# Side-chain substitutions in a minibinder against a bacterial HAD family hydrolase

The target was a bacterial HAD family hydrolase. Its site comprised an acidic pocket, the surrounding loops and a neighboring helical surface. The 89-residue minibinder reached into the pocket with helix 3, while its other helices lay along the rim. Nothing was assayed: all structures and binding outcomes were computed.

Target sequence: MIKALIFDFDGTILDTESQEYQALKEIFEDHGCELPLEVWGKCIGTHNVFDPYEYLEEQYKQPVNHDELREKRVNRSHSLIHEQEALPGVIAYLEAAKEMGLKIGLASSSTRSWVTGHLERIGLLHYFETIKTSDDVEQVKPNPALYVEAAKALGVKPEEAVAFEDSLNGAKAAKAAGMHCVVIPNPVTKHMNFDEMDLVLESLAEKELHQLLSTFK

Starting binder sequence: MTEQEARDLIYPVFQLARRVNPAAYREYFDLALEHRRLQRILKYGGGGDSEEEVQRINRRIFELSKQLDRQFDEFVQLFLAEMRRREQQ

Predicted complex (target, then binder):
Amino acid sequence: MIKALIFDFDGTILDTESQEYQALKEIFEDHGCELPLEVWGKCIGTHNVFDPYEYLEEQYKQPVNHDELREKRVNRSHSLIHEQEALPGVIAYLEAAKEMGLKIGLASSSTRSWVTGHLERIGLLHYFETIKTSDDVEQVKPNPALYVEAAKALGVKPEEAVAFEDSLNGAKAAKAAGMHCVVIPNPVTKHMNFDEMDLVLESLAEKELHQLLSTFK
Amino acid sequence: MTEQEARDLIYPVFQLARRVNPAAYREYFDLALEHRRLQRILKYGGGGDSEEEVQRINRRIFELSKQLDRQFDEFVQLFLAEMRRREQQ
Repeated sequence: MIKALIFDFDGTILDTESQEYQALKEIFEDHGCELPLEVWGKCIGTHNVFDPYEYLEEQYKQPVNHDELREKRVNRSHSLIHEQEALPGVIAYLEAAKEMGLKIGLASSSTRSWVTGHLERIGLLHYFETIKTSDDVEQVKPNPALYVEAAKALGVKPEEAVAFEDSLNGAKAAKAAGMHCVVIPNPVTKHMNFDEMDLVLESLAEKELHQLLSTFK
Repeated sequence: MTEQEARDLIYPVFQLARRVNPAAYREYFDLALEHRRLQRILKYGGGGDSEEEVQRINRRIFELSKQLDRQFDEFVQLFLAEMRRREQQ
């Protein structure tokens, strides 16, 4: 019997990932250059492989001011994210969970201030009984600790929880914690193999919570 | 306004920090970008990093998380001080 829902944040509740890509892409375009999503996707999961400003200089054929562009990128990404609302279906799931008496938690590899600030901005903070973030654990995803701590704070067994994730390694964290996991892939992760996951959706708007929970025991 | 209410605004707190202490704002965001980069290595990586490298990444994420939250607390205090100043005018 499912007693709790535990959500990832970035890419699951709020689309922060596309907006950060867009901010950097705009900097490339301002220089008459290109940053394909494929290039971005190959590089963001690797240690020390991709320096975006050196990549820009290779195309532009002139040096650029890295500090100025870094600041421009950060400010632009914040502005873009500030315009975003919850991803489709998220609010409906939170409302349905509340009506069903399910406990609601969050497990994020991001900082507490990032998560709670944006949740309050979009009016959703009040749904979450517990929020576990990178400052709560020694190891973030794919380590299960964030999900283990969230389940503990909610007072539920892992098998009584359904986790919602956008990435393979985030989903692996939830499964390693012993939870059911529903994945809603983002543009970078949609090509990955989710065969070991309990359910893959294109959007939470695709299936109502009651229907989704009928597939779990 | 309570400290928690200010903290939950997030964007106005950053906007004020940027105006009144641009050096602290820049330091915060350089560290936040590093935190996000490391988190993404773990989120999107194929698992090719050694256990030693994964431990190093996690230690840095943990320390950055603590530092970033402390620095955000300072921005919240700047914001609360400004709001009190405006109430007195």

Each round began from the working design, the best variant up to that point. All substitutions were in the binder, and target residues are identified as such.

## The binder's loops and the acidic pocket

In round 1, L9→N + D49→V yielded a binder predicted to grip the target more firmly than the start. Neither new loop residue made a steady contact, and of the old pair only D49 had grazed target H47. Elsewhere, binder Y11 and R36 gained hydrogen bonds to target H118 and S110, respectively, but the contacts gave no clear explanation. Both substitutions entered the working design.

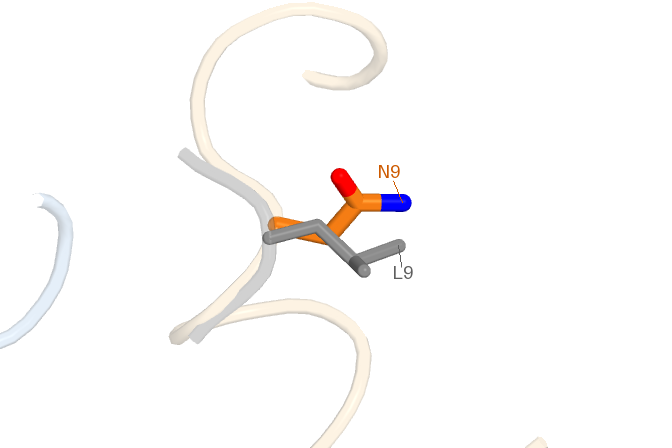
L9→N, with the old side chain gray and the new one orange; target residues, blue in other close-ups, are too distant to appear. Only one of the repeated predictions is pictured each time, with dashes for its possible hydrogen bonds; only those that persist from model to model count as bonds in the text.

According to the prediction, round 2's R18→M + R40→A made the binder worse at holding the target. On helix 2, M18 gave up only a glancing contact with target N75. On helix 3, A40 still touched target I44 but lost the arginine's salt bridges to target E17 and E20. Lost charge pairing seemed the likelier cause, although neither substitution was tested alone.

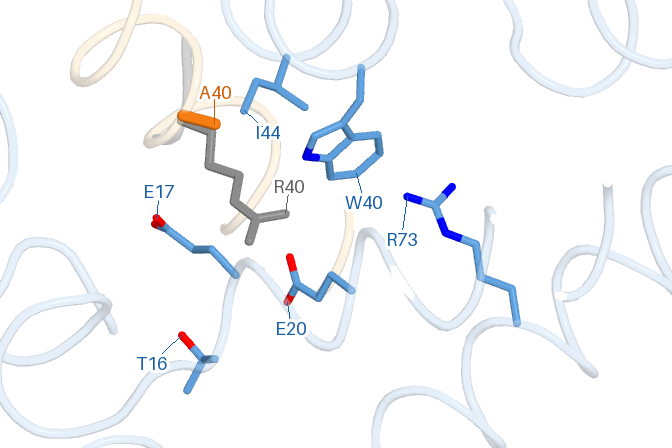
R40→A beside target E17, E20, W40, I44 and R73.

In round 3, Y44→K + F62→R strongly disfavored binding in the model. Y44, at the end of helix 3, had rested against target I44, V188 and T189 and hydrogen-bonded to target E17 and N186. F62, on helix 4, had covered target V137 and E138. The variant could not be placed reliably, so its contacts were unknown and lost aromatic packing was only a plausible explanation.

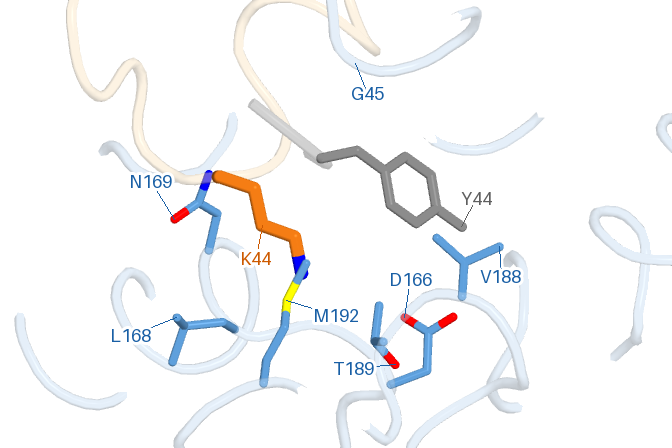
Y44→K, laid onto the working design's pose, near target D166, N169, V188, T189 and M192.

## Helix 2 and the tip of helix 3

For the Y11→W variant of round 4, predicted affinity stayed about level. On helix 2, the larger ring still lay against target H82 and H118, but lost the hydrogen bond to the latter and the contact with target R121. Extra aromatic surface apparently offered no net benefit, and Y11 stayed.

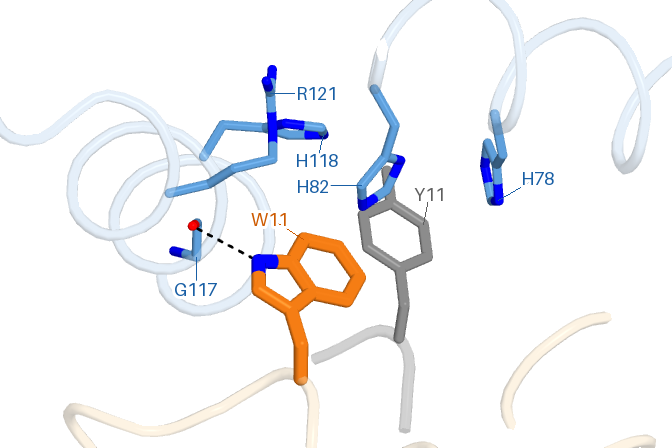
Y11→W among target H78, H82, H118 and R121.

Round 5's K43→Q + L68→N was expected to weaken binding greatly. K43 had reached from helix 3 into the pocket, forming salt bridges with target E17 and D166 and a hydrogen bond to the backbone of target D10. Q43 hydrogen-bonded to target D166 and S167 but could not offset the pocket's charge. Since N68 on helix 4 touched target T111 more fully than leucine had, the lost lysine was the main suspect, though not isolated.

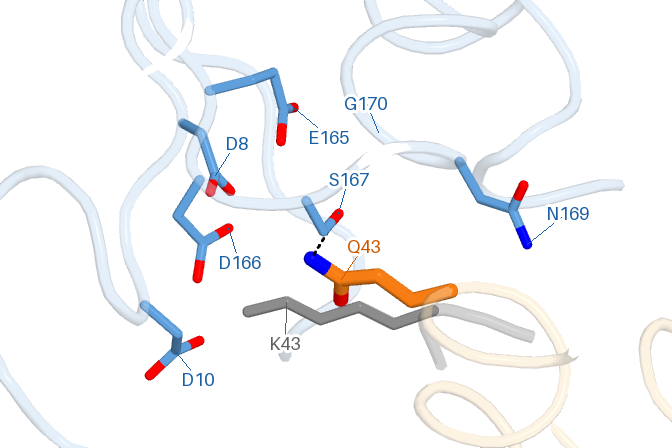
K43→Q near target D10, D166, S167 and N169.

In round 6, the modelled interaction of the Y44→T variant lost much of its strength. The short threonine retained contact with target I44 but no longer reached target E17, N186, V188 or T189. The backbone of binder G45 also lost its hydrogen bond to target N169. This suggested that the helix tip needed a side chain able to fill the space between these target residues.

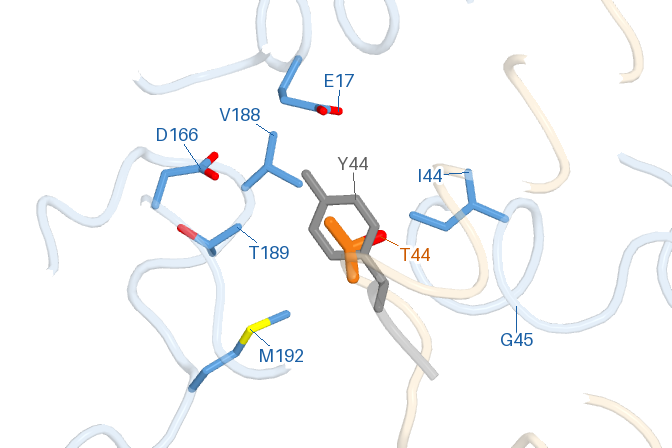
Y44→T with target E17, I44, V188 and T189.

## The flanks of helix 3

In round 7, I41→L yielded a binder predicted to grip about as firmly as the working design. Leucine preserved the backbone hydrogen bond with target I44 and the packing against target T46 and H47, adding a contact with target G45. The two aliphatic side chains appeared interchangeable, and I41 was retained.

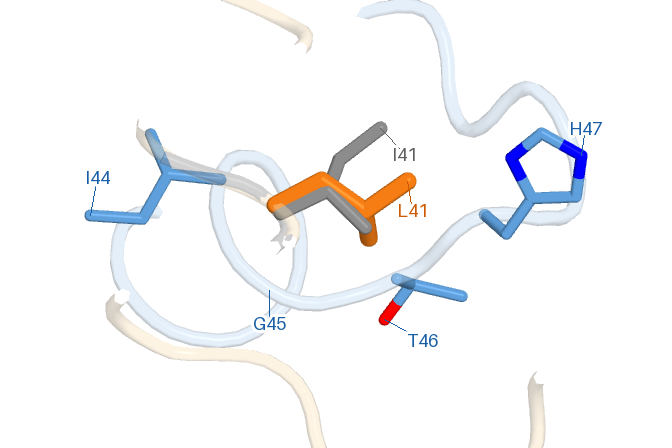
I41→L alongside target I44, G45, T46 and H47.

By the prediction, H35→Q + F62→V in round 8 left the binder less able to hold the target. H35 had nestled against target S110 and T111 and hydrogen-bonded to target S134, whereas glutamine only brushed the last two. V62 kept target E138 but lost target V137. Both rings probably supplied useful packing, though their shares could not be separated.

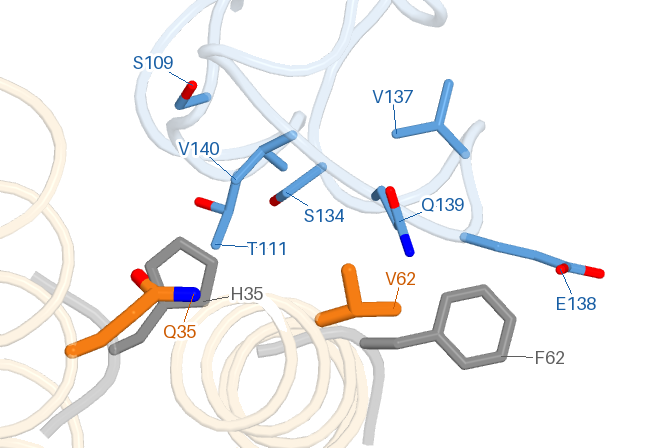
H35→Q + F62→V near target T111, S134, V137 and E138.

In round 9, I41→P strongly disfavored computed binding. Proline still touched target T46 and H47, but the backbone hydrogen bond with target I44 disappeared. Binder K43 also lost its salt bridge to target E17, and binder Y44 its hydrogen bond to target N186. Proline lacks an amide hydrogen and fits helices poorly, so it probably distorted a segment that leucine had left intact.

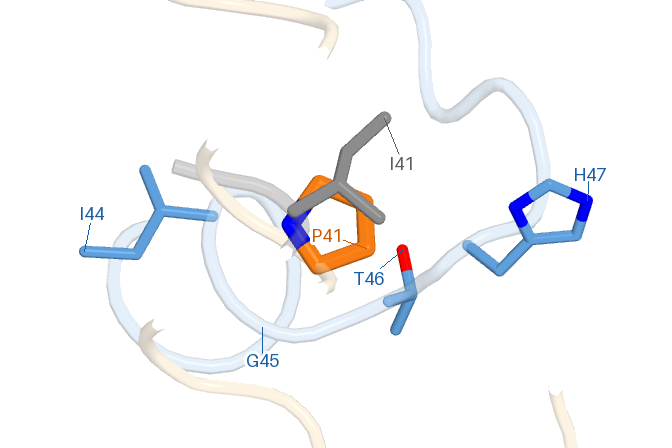
I41→P alongside target I44, G45, T46 and H47.

## The target's helical surface

For Y11→Q in round 10, computed affinity remained roughly level. Glutamine only skimmed target H82, giving up the tyrosine's contacts with target H118 and R121. Together with the tryptophan result, this implied that neither the ring nor its hydrogen bond contributed much. Y11 was left in place.

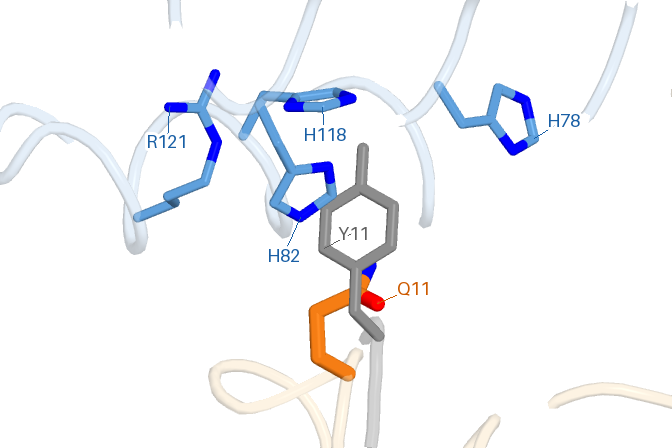
Y11→Q among target H78, H82, H118 and R121.

Round 11's A32→Y was expected to leave binding much as it was. The helix 3 alanine had no steady partner, while tyrosine hydrogen-bonded to target E20 and lay against target V74 and W114. Losses elsewhere, including the hydrogen bond from binder Y28 to target S113, may have offset these gains. The substitution was not kept.

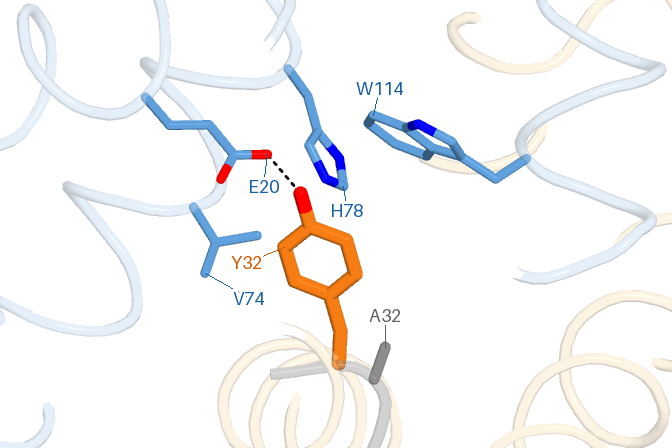
A32→Y with target E20, V74, H78 and W114.

In round 12, the predicted interaction of the D8→G variant gained greatly in strength. D8, on helix 1, had pressed against target E120 and L125, bringing two negative charges together. Glycine made only light contact there, while binder Q4 settled against those same two residues. Relief of repulsion was a likely reason, perhaps helped by the extra room. G8 joined N9 and V49 in the working design.

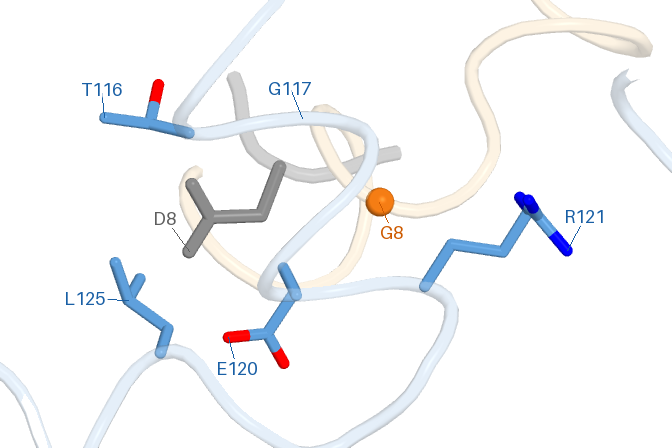
D8→G near target G117, E120, R121 and L125.

In round 13, F29→R + R37→E yielded a binder modelled to grip about as firmly as this new working design. On helix 3, R29 kept the phenylalanine's contacts with target E71 and V74 and formed salt bridges with target D67 and E71. It also approached the positive target R70, which may have cancelled the benefit. Position 37 was marginal before and after, shifting from target H47 and N48 to target I44. Neither substitution was kept.

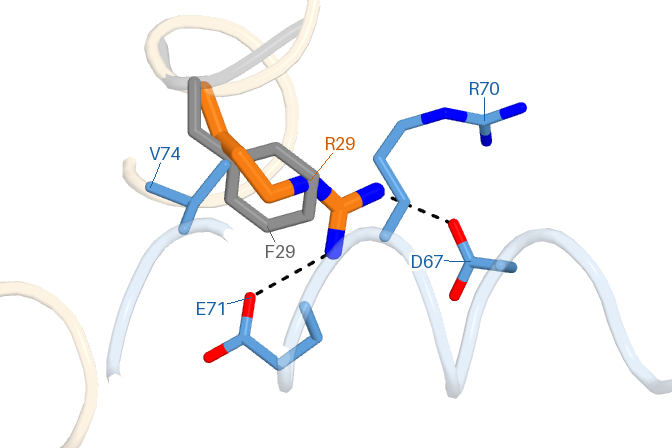
F29→R beside target D67, R70, E71 and V74.

## Both ends of helix 3 and the face of helix 4

According to the prediction, round 14's F29→I + Y44→F made the binder about as good at holding the target as before. I29 retained target V74. F44 lost the hydroxyl's hydrogen bonds but still fitted against target E17, I44 and T189, and reached target M192. Set beside the threonine result, this suggested that the ring mattered more than its hydroxyl. The working design was unchanged.

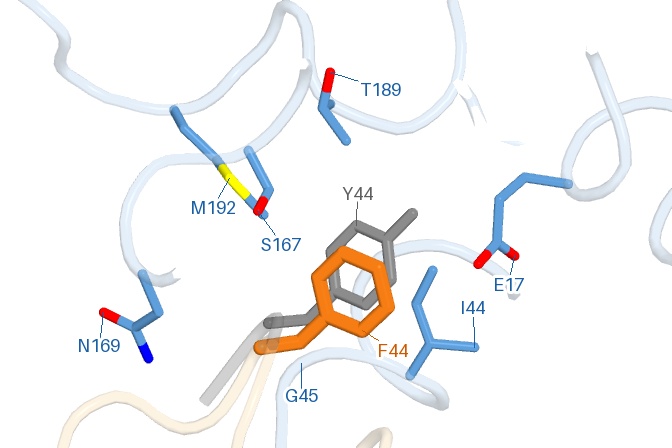
Y44→F with target E17, I44, T189 and M192.

In round 15, F29→Q had an essentially neutral influence on predicted binding. Glutamine leaned on target V74 and traded contact with target E71 for a hydrogen bond to target H78. Every residue tried here had touched target V74, and the position seemed tolerant of very different chemistries. F29 stayed.

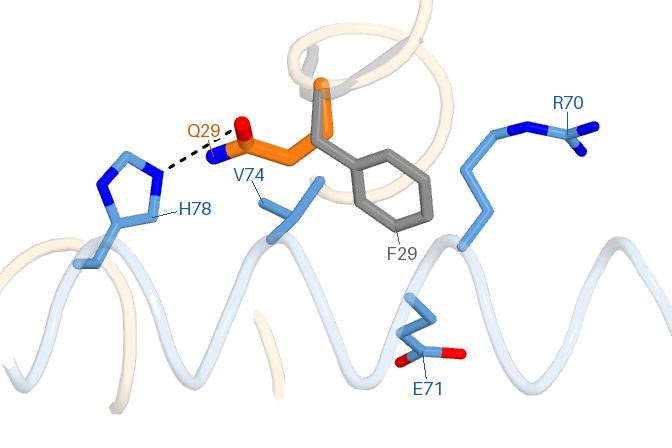
F29→Q beside target R70, E71, V74 and H78.

For the L42→V + D69→F variant of round 16, predicted affinity fell sharply. On helix 4, D69 had hydrogen-bonded to both the backbone and side chain of target S113. Phenylalanine merely rested against target R112, although it removed a like-charge approach to target D135. V42 kept its backbone hydrogen bond to target N169, but neighboring K43 lost its own. The missing serine bonds, valine's poorer fit in a helix, or both could have been responsible, and the pair was set aside.

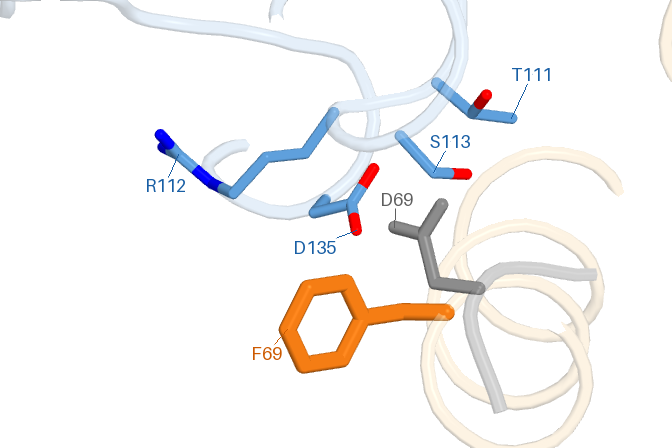
D69→F near target T111, R112, S113 and D135.

## The whole interface

The best design came from round 12 and carried D8→G + L9→N + D49→V. It ranked far above the start, with a confidently predicted interface.

Final binder sequence: MTEQEARGNIYPVFQLARRVNPAAYREYFDLALEHRRLQRILKYGGGGVSEEEVQRINRRIFELSKQLDRQFDEFVQLFLAEMRRREQQ

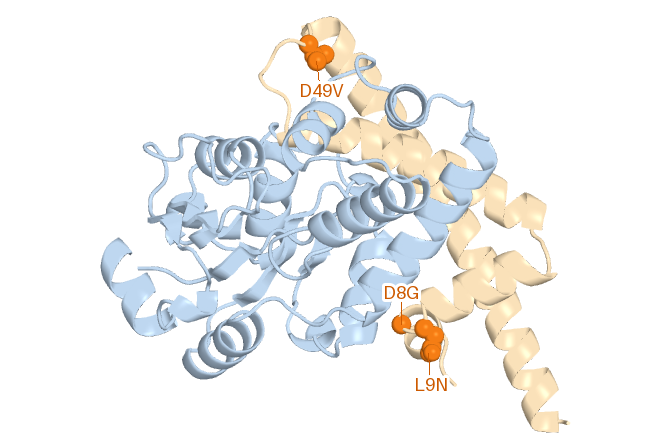
The final complex, with the target pale blue, the binder pale orange and side chains that differ from the start as orange spheres.

The predictions favored an undistorted helix 3 presenting positive side chains to the acidic pocket. Binder K43 and R40 filled that role, on evidence from paired substitutions, alongside the untested R36. Position 44 suited an aromatic ring, and position 41 accepted isoleucine or leucine. Paired results also argued for keeping H35 and F62 for packing, L42 at the helix tip and D69 for hydrogen bonding to target S113. Binder positions 11 and 29 were permissive, and added contacts at 32 brought no clear gain.

The predictions argued against proline at binder position 41, a short side chain at 44 and neutral replacements for the pocket-facing charges. At position 8, beside target E120, they strongly favored glycine over the acidic aspartate.